Designing a minibinder against a Hamiltosporidium putative PPPDE domain-containing peptidase

Target, the putative PPPDE domain-containing peptidase: MSKHPVILRVYDLSKGQAKILSLPILGIQIEGIWHTSVEVYQREYYFQDGILHVEPVTLKTYDMGITSLPNDVFHEYLEILSEKYNSTTYDLFKNNCNHFSNDATMFLLSKSIPTEILDLPEIVMKSPMYETLINMLRSDFQSGSK

Starting binder: GESVEELLRRLARLVEEHPSPFASQLLSAVIESRPPGASEELLKRFLEFAIDIIEAAASIEEERREARRRQ

Structure prediction before any mutation:
């Protein structure tokens, strides 16, 4: 009957600058450039080039809740997820660290991470800079026509 | 101030020094976003922003590497 706190660790890679500069530079307002990890079982789990875990090293946290799932059940789940989350499947917009954090918190708690973090790729893809890039590289992406 | 070319070289060096799929894909996106006729000033600000993001990600991963070595 062990209880395990689940903490979403959230890093703003822009260190507050996205909130100030995103509209002048990107043409849209965003609140941060988010990277996340999941702290549970006194370990920080994250996706970079595979699913990794370490002793927690940063201080910004959000309490997501408490899970009763045992650690070994979570590690069996991570083995299954490794087909989805590895160095060959990383995608800045479609399969990144925040997607892993969301899958992990959904498994542990039946809760998603904040939508402002999950929706960041969609927000970035609406920026004028991104639209210019996509129009230049349209043939390489093979999605939609413009 | 730094030129666009100097900023690009700085960004590329950061990605080489701190490799990850995130960093590589961000560098590729930045390089591919240089349309002809884009404002040089806007491009410089975008590159500076991308550099700051890569440096922050590298700092976090360096702390994680140290934690792994202690285990």

All structures, and all verdicts on whether binding rose, fell or held, were computed rather than measured.

Step 1. The binder received S to T at position 20, L to R at 42 and R to Y at 64. S20 had touched target Q48, L42 had grazed target I25, and R64 had bonded to target H35 and E44. Predicted affinity weakened greatly, so the starting design remained the parent. No reliable pose emerged to explain the loss.

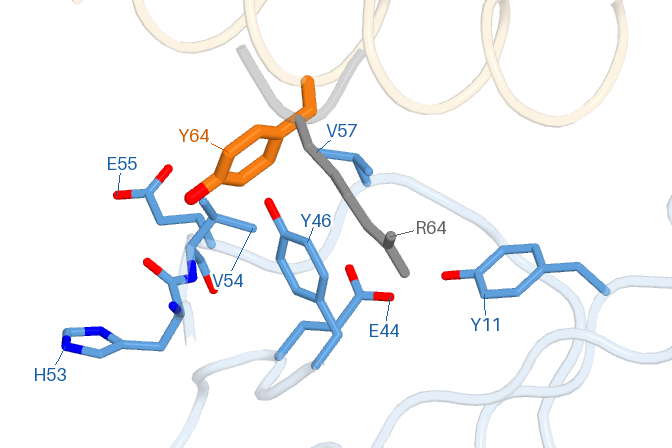
R to Y at binder position 64 (old side chain gray, new orange), overlaid on the parent's pose near target E44, Y46 and V54 (blue). Only one of the repeated predictions is pictured each time, with dashes for its possible hydrogen bonds; the discussion ignores those that don't recur across predictions.

Step 2. The substitutions were Q to E at position 25, A to M at 57 and A to V at 67. Q25 had hydrogen-bonded to the target backbone at Y90 and L92, A57 had touched target L13, and A67 had grazed target V54. The variant was predicted to bind less tightly than the parent and was dropped. Its pose was uncertain, but glutamate lacks glutamine's hydrogen-bond donor, which may have mattered.

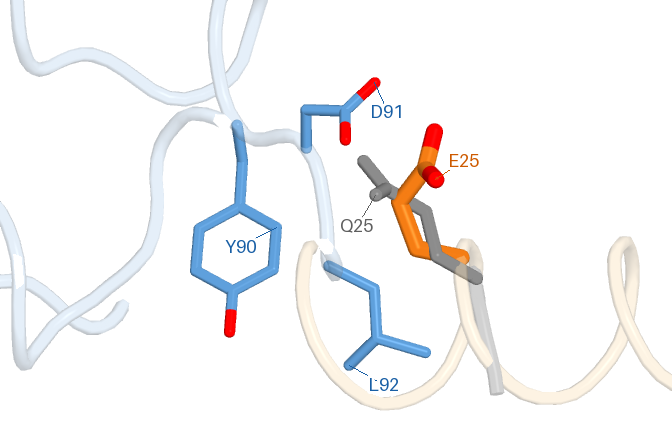
Q to E at position 25, near target Y90 and L92.

Step 3. Next came L to I at position 26, R to I at 45 and E to D at 63. On the target, L26 had grazed L92, R45 had rested on I25, and E63 on V57. Against the parent, the set conferred much poorer predicted binding and was discarded. Shortened side chains possibly lost packing, though no dependable pose showed this.

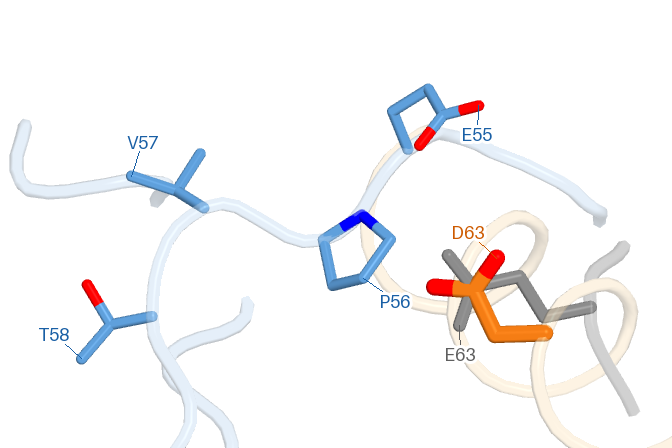
E to D at position 63, near target V57.

Step 4. This step combined Q to I at position 25, A to E at 56, A to M at 57 and A to K at 67. Q25 had bonded to the target backbone, A56 and A57 had lain against target L13, and A67 had skimmed target V54. Predicted affinity fell steeply, and the parent stayed. The pose was unresolved; lost hydrogen bonds or crowding at L13 were plausible causes.

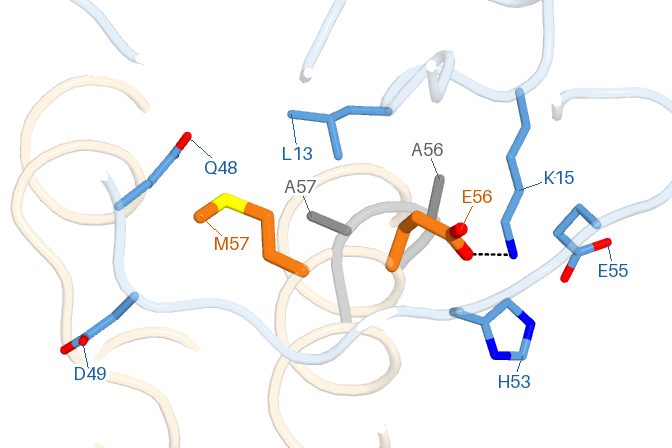
A to E at position 56 and A to M at 57, near target L13 and K15.

Step 5. The binder took P to H at position 19, S to L at 20, F to I at 46 and I to W at 60. P19 and S20 had bordered target Q48, F46 had covered target I25, L26 and M129, and I60 had met target Y11. Modelled binding was far weaker than the parent's, and nothing was kept. No clear pose emerged, though tryptophan may have been too bulky.

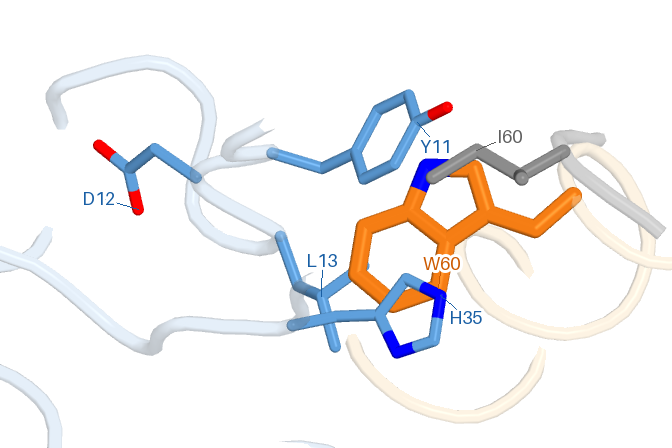
I to W at position 60, overlaid near target Y11 and H35.

Step 6. The substitutions were P to S at position 19, P to Q at 35, E to F at 61 and Q to Y at 71. P19 had grazed target Q48, P35 had touched target T132 and M136, and E61 and Q71 had hydrogen-bonded to target Y46 and R43, respectively. The set greatly diminished predicted binding and was dropped. Without a trustworthy pose, the cause stayed open.

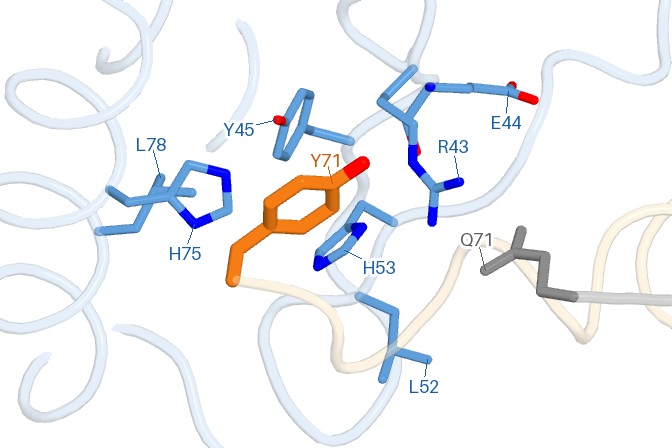
Q to Y at position 71, overlaid near target R43.

Step 7. Q to R at position 25 came with A to L at 57 and A to I at 67. The old residues had respectively bonded to the target backbone, touched target L13 and skimmed target V54. Predicted affinity dropped sharply, leaving the parent in place. The pose was uncertain, but the larger side chains perhaps did not fit.

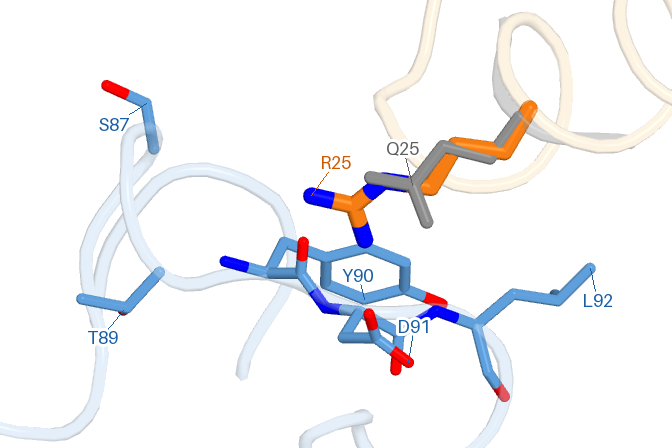
Q to R at position 25, overlaid near target Y90 and L92.

Step 8. This variant carried A to G at position 29, E to F at 32, I to Y at 53 and R to Y at 68. On the target, A29 had grazed L133, E32 had touched L137, I53 had met L13 and I33, and R68 had hydrogen-bonded to Y46. It was predicted to bind less tightly than the parent and was set aside. No reliable contacts were available to explain why.

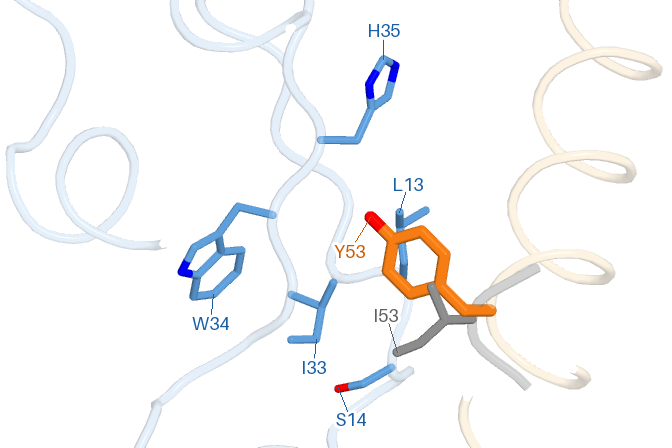
I to Y at position 53, overlaid near target L13 and I33.

Step 9. Next were Q to Y at position 25, E to P at 32 and R to Y at 45. Q25 had bonded to target Y90 and L92, while E32 and R45 had touched target L137 and I25. Computed binding fell far below the parent's, and the set was discarded. The pose was unresolved; proline may have distorted the binder's second helix, or tyrosine lost the backbone bonds.

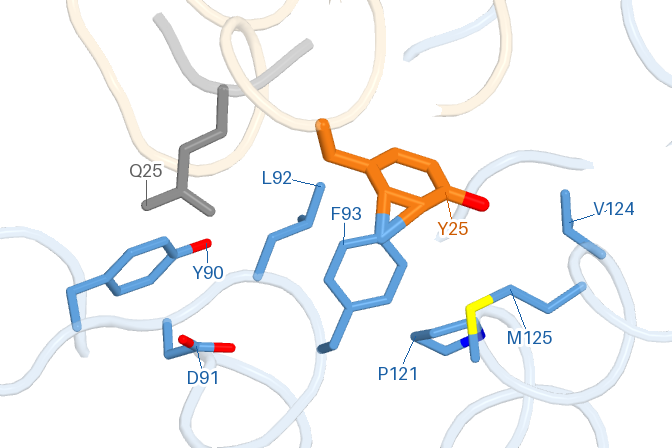
Q to Y at position 25, near target Y90 and L92.

Step 10. The binder received S to T at position 20, S to E at 28, S to E at 59 and R to Y at 64. S20 had touched target Q48, S28 and S59 had lacked steady contacts, and R64 had bonded to target H35 and E44. Predicted affinity improved greatly, and this became the parent. T20 still touched Q48, E28 stayed free, and E59 formed a salt bridge with target K15. Y64 hydrogen-bonded to target H35 and E44 and lay against Y46, V54 and V57. The charge pair and a ring offering both packing and a hydroxyl plausibly helped. However, T20 and Y64 had also appeared in step 1, so context evidently mattered, and no single substitution could be credited.

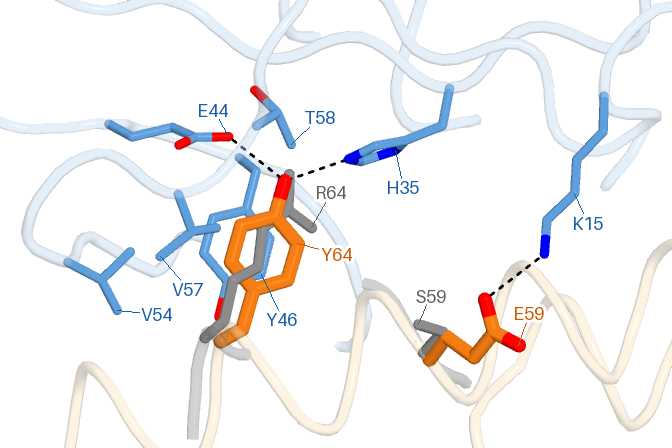
R to Y at position 64 and S to E at 59, near target K15, H35 and E44.

Step 11. The new parent took P to Y at position 21, Q to V at 25, I to Y at 60 and Y to H at 64. On the target, P21 had touched Q48, D49 and Y90, Q25 had bonded to the backbone, I60 had met Y11 and H35, and Y64 had bonded to H35 and E44. The variant was predicted to bind far less tightly and was dropped. It had no clear pose, perhaps because several anchors changed together.

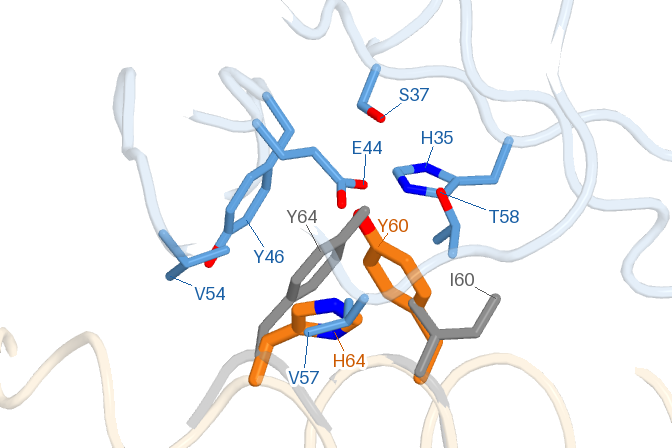
Y to H at position 64 and I to Y at 60, overlaid near target H35 and E44.

Step 12. The substitutions were P to N at position 36, L to M at 42 and R to T at 68. P36 had grazed target T132, L42 had skimmed target I25, and R68 had engaged target Y46 and V54. They conferred much weaker modelled binding and were not kept. Threonine may have lacked arginine's reach, although the pose was uncertain.

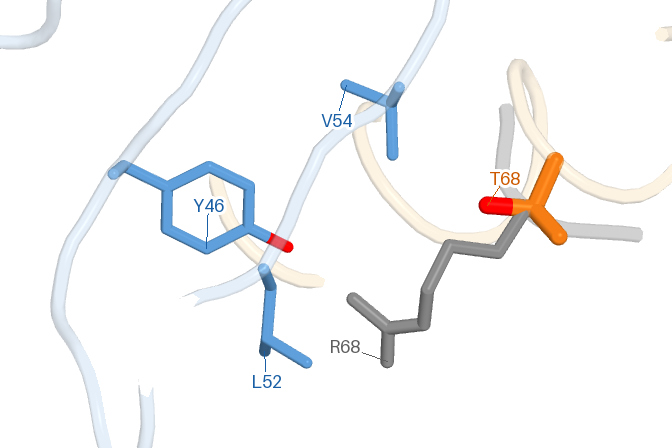
R to T at position 68, overlaid near target Y46 and V54.

Step 13. This step joined L to R at position 42, A to D at 57 and E to D at 61. L42 had grazed target P24 and I25, A57 had skimmed target L13, and E61 had rested on target Q48. Predicted affinity improved, and all three were carried forward. R42 hydrogen-bonded to the backbone of target I25, D61 hydrogen-bonded to target Q48, and D57 remained marginal. The new bonds probably contributed, though neither was tested alone, and R42 had not rescued step 1.

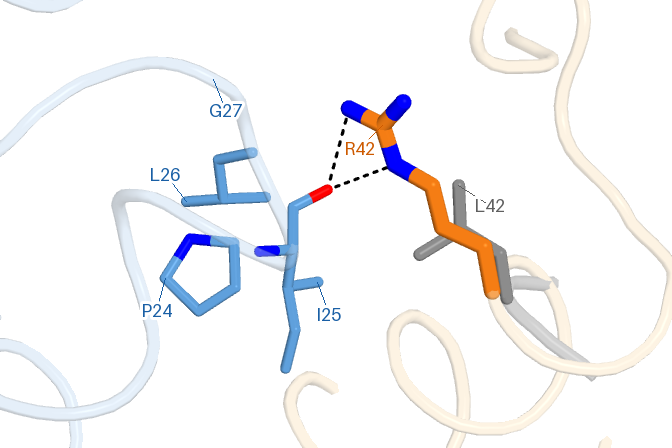
L to R at position 42, near target P24 and I25.

Step 14. Next came E to A at position 32, P to M at 35 and S to P at 39. E32 had grazed target L137, P35 had touched target M129, and S39 had no steady partner. The variant was predicted to bind much less tightly than the parent and was discarded. Its pose was unresolved; moving a proline may have reshaped the binder's loop.

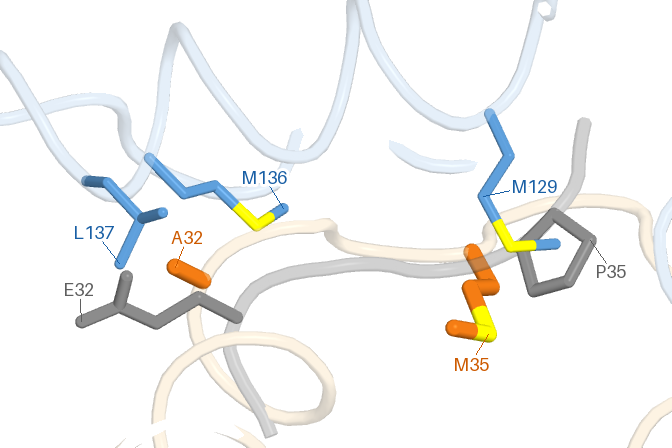
P to M at position 35 and E to A at 32, overlaid near target M129 and L137.

Step 15. The binder took P to F at position 21, S to N at 33, F to Y at 46 and D to E at 52. P21 had met target Q48, D49 and Y90, F46 had covered target I25 and L26, and S33 and D52 had made only glancing contacts. Computed binding diminished greatly, so the parent stayed. No dependable pose emerged, but bulk at 21 or a hydroxyl facing nonpolar residues could have hurt.

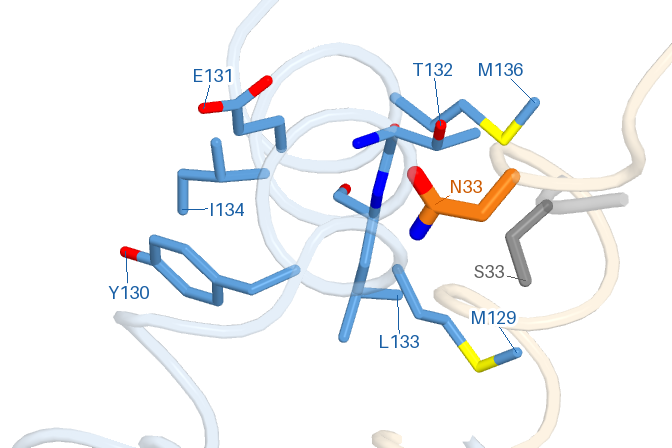
S to N at position 33, overlaid near target T132, L133 and M136.

Step 16. The substitutions were A to G at position 29, E to G at 32 and E to K at 59. A29 had lacked steady contacts, E32 had grazed target L137, and E59 had paired with target K15. Predicted affinity weakened greatly, and the set was dropped. The binder shifted: G29 brushed target L133, M136 and L137, G32 made a backbone hydrogen bond to target S139, and K59 found no steady partner. The lost salt bridge and helix-loosening glycines were both plausible causes.

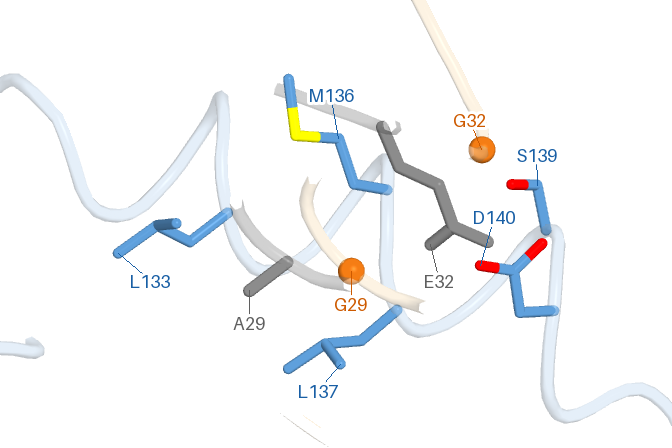
E to G at position 32 and A to G at 29, near target L133, L137 and S139.

The best design came from step 13 and was predicted to bind far better than the start. It carried T20, E28, E59 and Y64 from step 10, plus R42, D57 and D61.

Final binder: GESVEELLRRLARLVEEHPTPFASQLLEAVIESRPPGASEERLKRFLEFAIDIIEADAEIDEEYREARRRQ

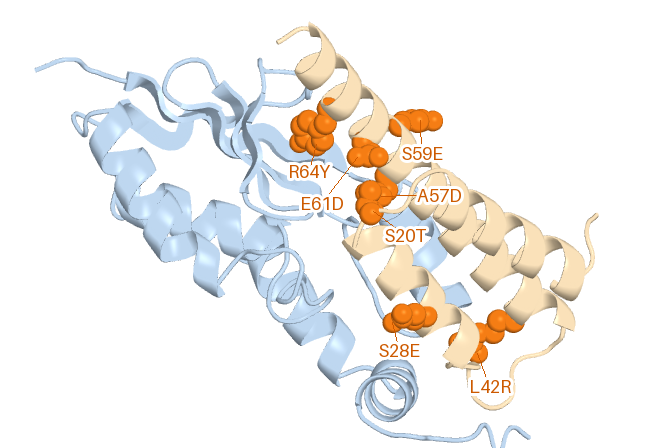
The final complex, with the target pale blue, the binder pale orange and the changed side chains as orange spheres.

The predictions favored a binder with nonpolar packing: P21 and F22 at target Y90, F46 at target I25 and L26, F49 at target A18, and I53, A56 and I60 at target I33, L13 and Y11. Among polar contacts, they favored glutamine at 25 and arginine at 42 for the target backbone, glutamate at 59 for target K15, aspartate at 61 for target Q48, and tyrosine at 64 for target H35 and E44. They disfavored sets that replaced binder P21, Q25, P35, F46 or R68, enlarged I60, reversed the charge at 59, or put glycine or proline at 29 or 32. Because substitutions always came in groups, each preference remained an inference.